Engineer: The target is a DsrE family protein from Nitrospiraceae. Its site combines a strand near the C-terminus with neighbouring helices and loops, and the binder is an 83-residue miniprotein.

Target sequence: MSLSLIVLIRKDPTVSQQPVEGLRIALGLSTGPNRLTIILMGNARMLVTDELSPAIMDLDTLEKYLPSIQDLQLPIVLPEGSEQSFDLDPDFSLQKKSKRDIQTLLHEADRVVVF

Starting binder: EVIVFGVKDEELAPPASILYELMLKLSMSDISEEEAKKILEKLLKIFLEELKERGNKKGEEKIKKIAEEAFEFFKEMKEILNN

Predicted starting complex, target first:
């Protein structure tokens, strides 16, 4: 039975290990039968920039997982306008959605895991 | 269903999930911050009474902290999704 899963990451990766842990969990969930979407909001969007900030907690771990997230083209949703604040890496599957559309995704998901 | 990663205490994981789910849903509504806090406090009181009946004083301290975090989550999401 297939569920729709969202991994929602909004904490600041420079002060919390949870954003990188969220990507680790998302990669693990992607190997299962369920549909997975990653939503990055706030400063968590720095996780998919061209140049990663050295201040990111668990940066070594992040660098291990990002190639797989790219290779698998896991869907990553960001708020529209994110490219104005972050130099996003185009090698990821990035989908920019309005805040209203993000609310709809959150309402319709079977499960949301929050980081 | 909203799952809060990092709450491993079996007795606290269900109430934490309920608190966060409520806060997420309220953050996507027109509710005021003041009204959301009143609803959160009523629900927190119920969970505190259940933990007190079980004599779980550490659980009482933890669920209060979780509720504070859930309210911060509400404020963060309301700003992100409505502004």
């Amino acid at each position: 039975m297939s569920l729709s899963l969202i991994v929602l990451i909004r904490k600041d990766p420079t002060v919390s290990q949870q954003p990188v842990e969220g990507l680790r969990i998302a990669l693990g969930l992607s190997t299962g039968p369920n549909r997975l979407t990653i939503i990055l909001m706030g400063n968590a969007r720095m996780l998919v920039t061209d140049e990663l900030s050295p201040a990111i907690m668990d940066l070594d771990t992040l660098e291990k997982y990002l190639p797989s997230i790219q290779d698998l083209q896991l869907p990553i949703v960001l708020p529209e306008g994110s490219e104005q604040s972050f130099d996003l890496d185009p090698d990821f599957s990035l989908q920019k959605k309005s805040k209203r559309d993000i609310q709809t995704l959150l309402h319709e998901a079977d499960r949301v895991v929050v980081f | 269903e909203v799952i809060v990663f990092g709450v491993k205490d079996e007795e606290l994981a269900p109430p934490a999930s309920i608190l966060y789910e409520l806060m997420l849903k309220l953050s996507m509504s027109d509710i005021s911050e003041e009204e959301a806090k009143k609803i959160l406090e009523k629900l927190l009181k119920i969970f505190l009474e259940e933990l007190k009946e079980r004599g779980n004083k550490k659980g009482e301290e933890k669920i209060k902290k979780i509720a504070e975090e859930a309210f911060e989550f509400f404020k963060e999401m309301k700003e992100i999704l409505n502004n």

How do they meet?

Analyst: Every structure and outcome here is a computed prediction, not an assay result. The binder's first strand pairs with the target's, making backbone hydrogen bonds from E1 and I3 to target D110, V112 and V114. Binder M28, in helix 1, rests against target Q103, L106 and H107. The binder's helix 3 runs from target L8 and R10 across M41 to K99, I102 and Q103. Each variant is compared with the parent, meaning the best design so far.

Engineer: Is I3V/F5L/L81F/N82S harmful or helpful?

Analyst: Neither, by prediction, so the parent stays. Binder V3 keeps the strand pairing but loses packing against target V113, which L5 picks up while letting go of target E21. In helix 3, F81 reaches target L106 but loses the backbone bond to Q103, and S82 gives up a faint contact. These changes may offset one another.

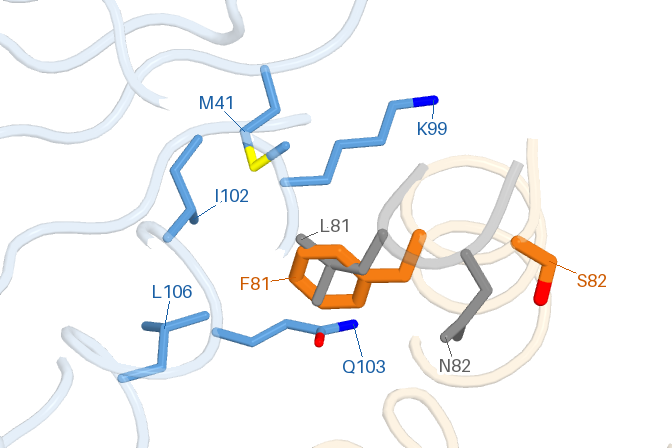
L81F/N82S near target Q103 and L106, with old side chains gray, new ones orange and target residues blue. Only one of the repeated predictions is pictured each time, with dashes for its possible hydrogen bonds; the description keeps to bonds found in a majority of the models.

Engineer: What does F73L/E76L/M77Y/I80F do to affinity?

Analyst: It sharply lowers predicted affinity, and the variant has no reliable placement. In the parent, these helix 3 residues cover target L8, V114 and M41 and form a salt bridge with target R10. With all changed together, no single swap can be blamed.

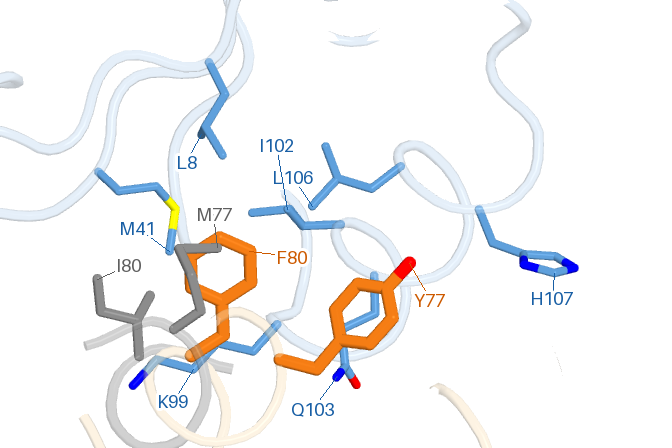
I80F/M77Y with target L8, M41, K99 and I102.

Engineer: Does the binder attach better after E1Y/E76V/I80F/N82S?

Analyst: No, it is predicted to attach far less well, and its position becomes uncertain. The swaps remove the glutamates that pair with target R111 and R10, and enlarge the side chain facing target M41. Lost charge pairing or crowding could be responsible.

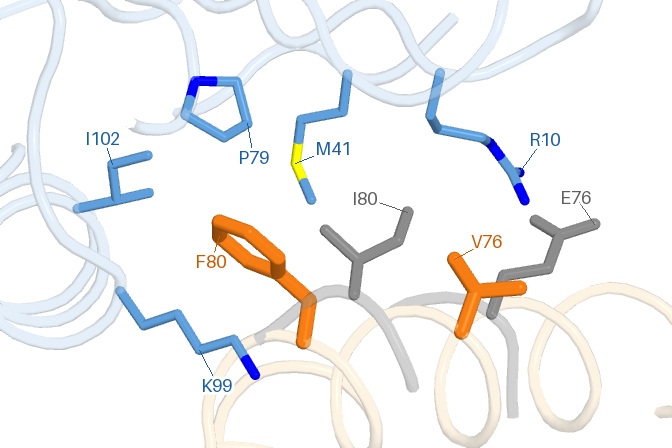
I80F/E76V with target R10, M41 and K99.

Engineer: How does E1G/F5G change affinity?

Analyst: It raises predicted affinity, and this becomes the parent. Binder G1 loses the salt bridge to target R111 but keeps its backbone bonds. G5, in the loop after the strand, gives up packing against target E21, I25 and F115 and gains a backbone bond to V114. Glycine's flexibility may let the strand settle more comfortably.

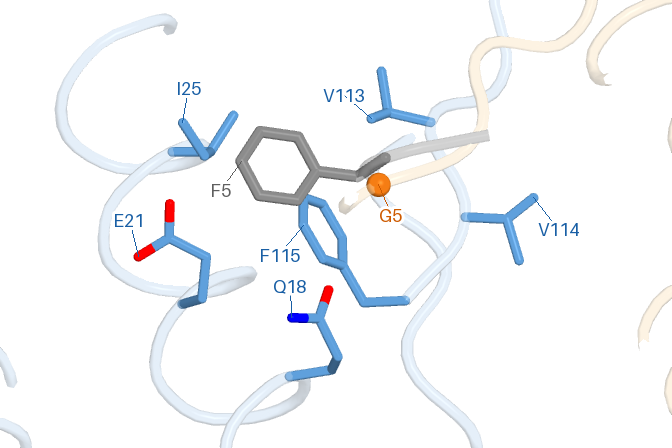
F5G with target E21, I25, V114 and F115.

Engineer: Is binding gained or reduced with E69D?

Analyst: Neither; computed binding is about the same, and the swap is left out. It shortens an acidic side chain in helix 3, and neither version holds a lasting contact with the target here.

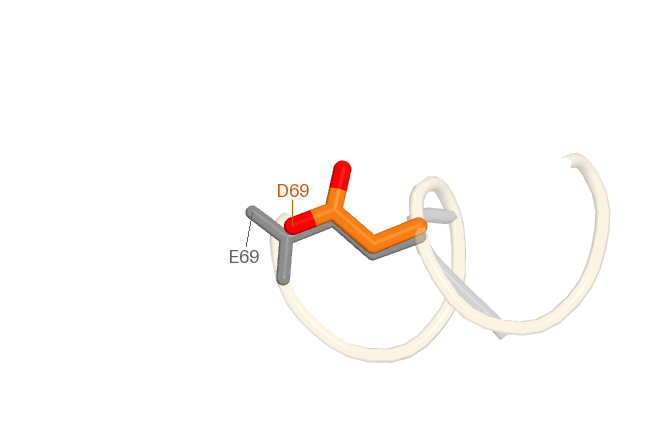
E69D, with no target residue near enough to draw.

Engineer: Should V2P/I3Y/G6L/F73N go into affinity maturation?

Analyst: No; it is predicted to undermine binding badly, leaving no dependable pose. Proline could distort the binder's pairing strand, while Y3 and L6 add bulk near target V113 and Q18. N73 removes the ring lying against target L8, R10 and V114. Any of these might contribute.

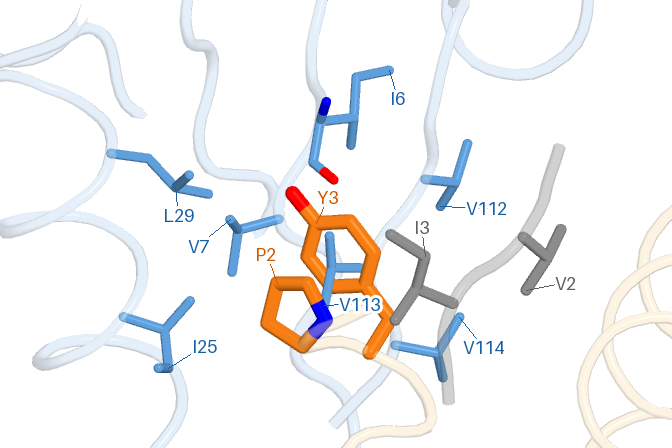
I3Y/V2P laid onto the parent's pose, with target V112, V113 and V114.

Engineer: Is F71E harmful or helpful?

Analyst: Apparently neither, in the prediction, so the parent stays. Position 71 is in the binder's helix 3, but neither residue there engages the target steadily. Elsewhere, binder N83 loses its backbone bond to target K99 at no evident cost.

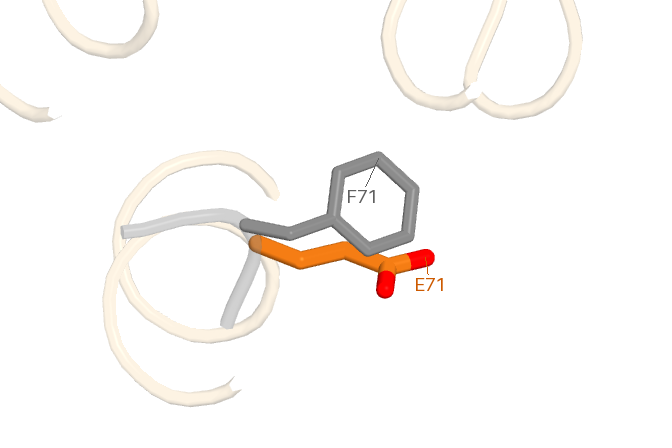
F71E, with no target residue within drawing range.

Engineer: What does F73Q do to affinity?

Analyst: Modelled affinity falls steeply, with no trustworthy bound arrangement. Binder F73 lies against target L8, R10 and V114, and a flat, nonpolar ring suits both aliphatic side chains and arginine. Polar glutamine presumably cannot replace that packing. Losing the ring may also have hurt the variants containing F73L and F73N.

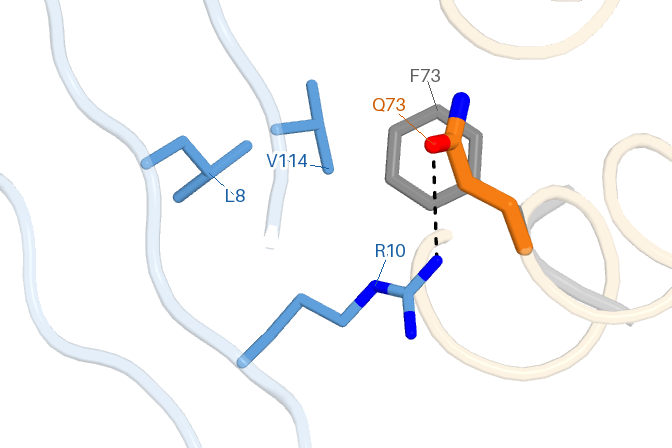
F73Q with target L8, R10 and V114.

Engineer: After N82Q, does the binder attach better than before?

Analyst: Yes, it is expected to attach better, and Q82 is carried forward. At the end of helix 3, N82 only grazes target Q103, while the longer glutamine also brushes K99. Such light contacts do not really explain the gain.

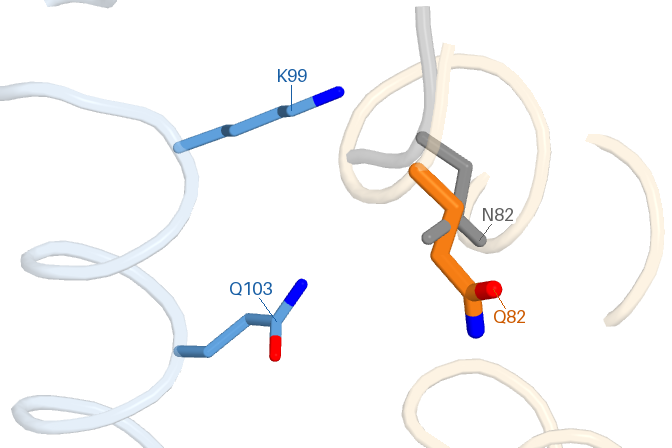
N82Q with target K99 and Q103.

Engineer: How does G5F change affinity?

Analyst: It lowers predicted affinity, so G5 stays. The restored ring contacts target Q18, E21, I25 and F115, and the backbone bond to V114 survives. Glycine is therefore preferred here for a reason the contacts don't reveal. Perhaps fitting the ring while keeping that bond strains the binder's loop.

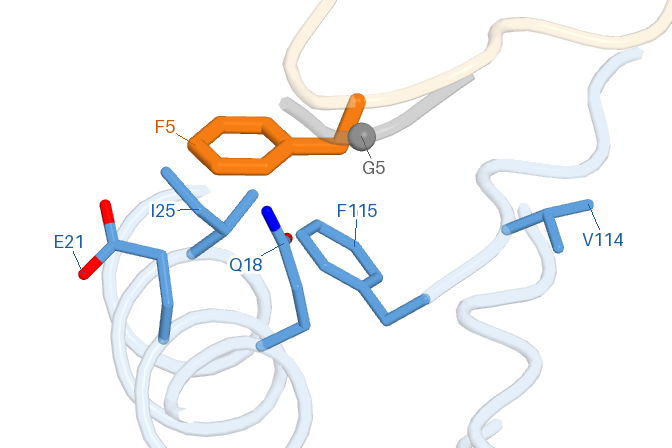
G5F with target Q18, E21, I25, V114 and F115.

Engineer: With Q82 in the parent, is binding gained or reduced by F73Q?

Analyst: Greatly reduced, the prediction says, and the binder again lacks a reliable position. The change at the helix end apparently cannot make up for lost packing against target L8, R10 and V114.

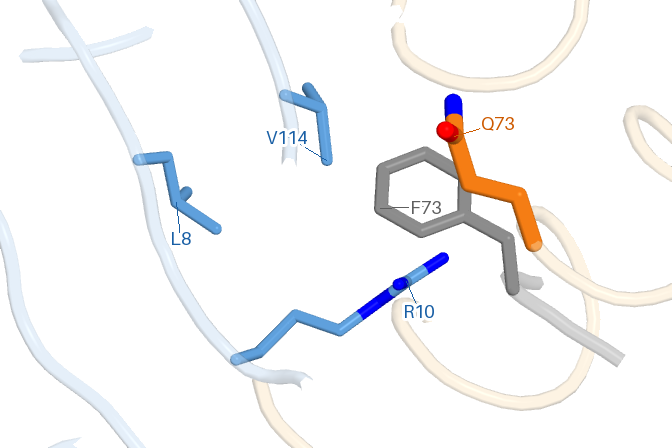
F73Q beside target L8, R10 and V114.

Engineer: Should L81W go into affinity maturation?

Analyst: It is optional; predicted binding hardly moves, and L81 stays. Tryptophan keeps leucine's contacts with target M41, I102 and Q103 and adds K99 and L106, but loses the backbone bond to Q103. Nearby, binder M77 trades target M41 for R10, and binder I80 gains contacts with target R10 and K99. The patch seems to accept a larger hydrophobic group without rewarding it.

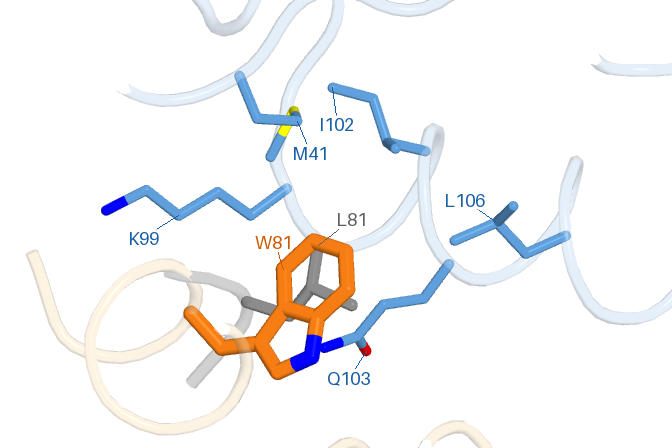
L81W with target M41, K99, I102, Q103 and L106.

Engineer: Is I80A harmful or helpful?

Analyst: Helpful, by prediction, and A80 joins the parent. Isoleucine presses against target M41, whereas alanine only skims M41 and K99. Alanine favors helices, and its small size may let helix 3 seat better. That would fit the poor showing of both variants containing I80F, though they carry other swaps too.

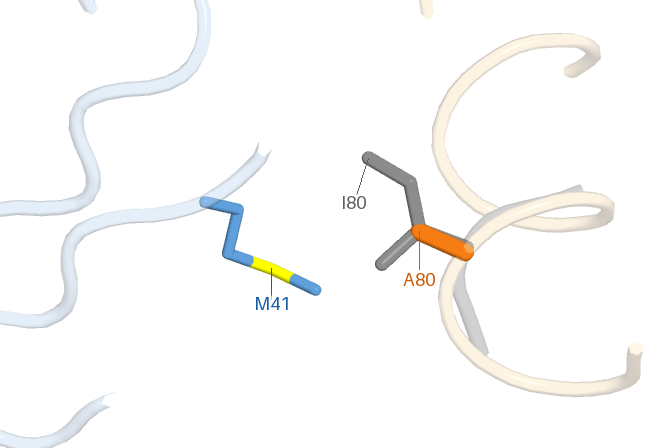
I80A with target M41.

Engineer: What does E11S/I18K/I46E/E69D do to affinity?

Analyst: It raises computed affinity, and all four swaps are kept. Binder D69 now forms salt bridges with target R10 and K11, and binder Y20 gains a hydrogen bond to R10. S11 and K18 in helix 1, and E46 in helix 2, make no stable target contact. The charge pairing plausibly helps, but E69D alone is neutral in an earlier parent, so the credit belongs to the set.

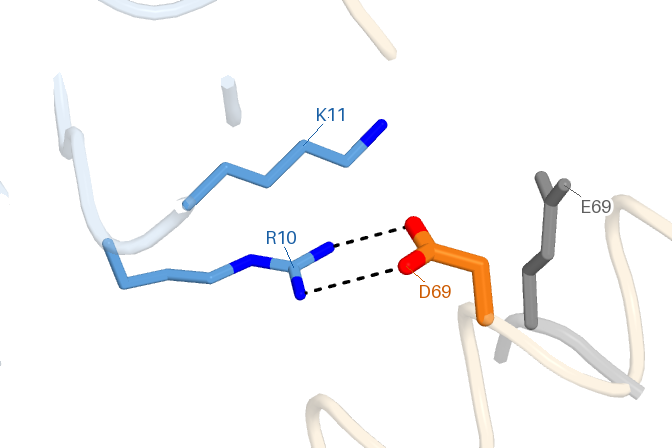
E69D with target R10 and K11.

Engineer: Does I3T make the binder attach better?

Analyst: No, it is modelled to attach about as before, and I3 stays. Threonine loses packing against target V113 but keeps the backbone bonds to V112 and V114. Like isoleucine and valine, it is beta-branched and suits a strand, which suggests the pairing matters more than that side-chain contact.

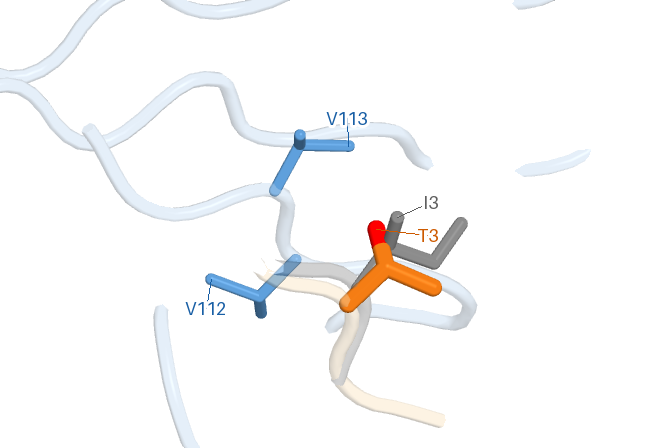
I3T with target V112 and V113.

Engineer: How does F73Q change affinity in the present parent?

Analyst: It lowers predicted affinity severely, with no convincing pose. Even the parent's added salt bridges to target R10 and K11 seem unable to stand in for the ring against L8, R10 and V114.

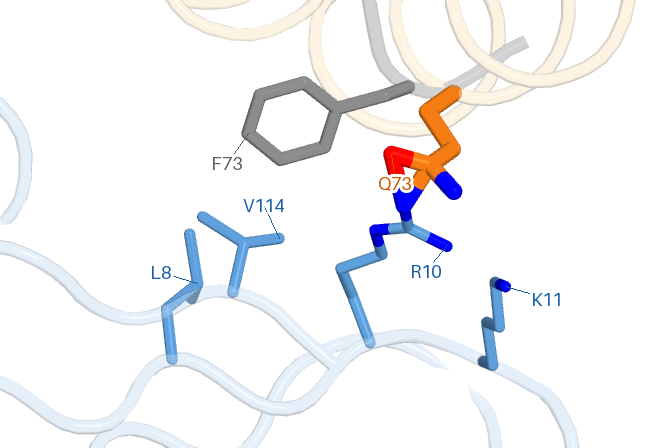
F73Q with target L8, R10, K11 and V114.

Engineer: Is binding gained or reduced with L19M?

Analyst: Neither; expected binding holds steady, and L19 stays. One hydrophobic residue replaces another in the binder's helix 1, and neither has a persistent target contact.

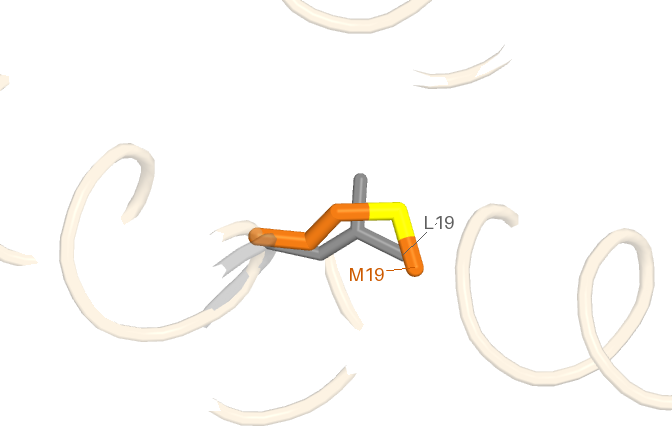
L19M, with no target residue close enough to show.

Engineer: Should F73D/A80D go into affinity maturation?

Analyst: No; it is predicted to weaken binding greatly. Binder D73 touches target R10 and forms a salt bridge with it, but loses L8 and V114. Binder Y20 also lets go of target R10 and V114, and binder M77 of target L8. A backbone bond from D80 to target K99 and new packing of binder L81 against target L106 do not compensate. Given F73Q, losing the ring is the likely cause, although D80 may contribute.

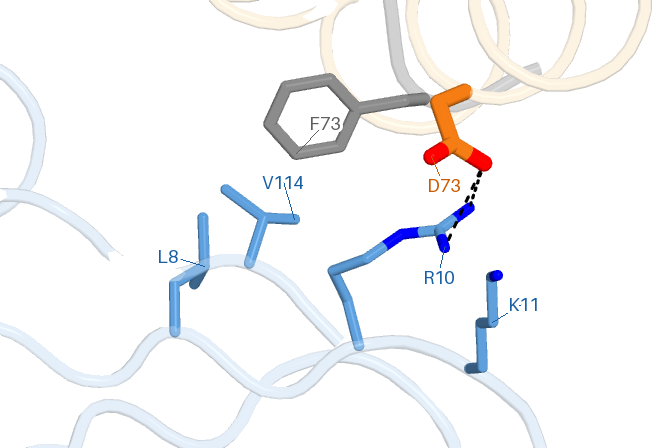
F73D with target L8, R10, K11 and V114.

Engineer: Which design is best overall?

Analyst: The one carrying E1G/F5G/E11S/I18K/I46E/E69D/I80A/N82Q, which is predicted to bind far better than the start, with a confidently modelled interface.

Final binder: GVIVGGVKDESLAPPASKLYELMLKLSMSDISEEEAKKILEKLLKEFLEELKERGNKKGEEKIKKIAEDAFEFFKEMKEALQN

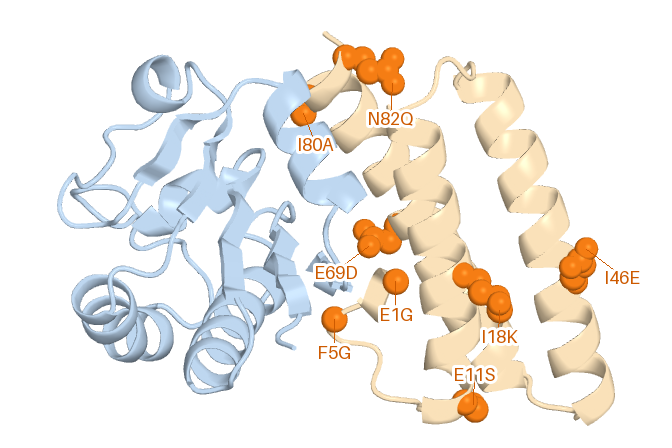
The whole final complex, with the target pale blue, the binder pale orange and side chains that differ from the start as orange spheres.

Engineer: What does this target want from a binder?

Analyst: The predictions favor a strand that pairs through its backbone with target D110, V112 and V114, using binder positions 1, 3 and 5. Glycine serves at 1, beta-branched residues fit at 3, and glycine beats phenylalanine at 5.

Beside that strand, they favor hydrophobic packing, most clearly from binder F73 against target L8, R10 and V114. Binder M77 covers target L8 and M41, binder L81 meets target M41, I102 and Q103, and binder M28 lies against target Q103, L106 and H107. A small residue is preferred at binder position 80, and glutamine over asparagine at 82. Around the target's basic R10 and K11, the best design places acidic D69 and E76 and a hydrogen bond from Y20.

Above all, the predictions argue against replacing F73 with a polar or charged residue, even one that gains a salt bridge. Bulk at binder position 80, loss of E76 and proline in the strand are also suspect, though they appear only in combined swaps. Larger side chains that simply touch more of the target, as at binder positions 5 and 81, bring no predicted gain.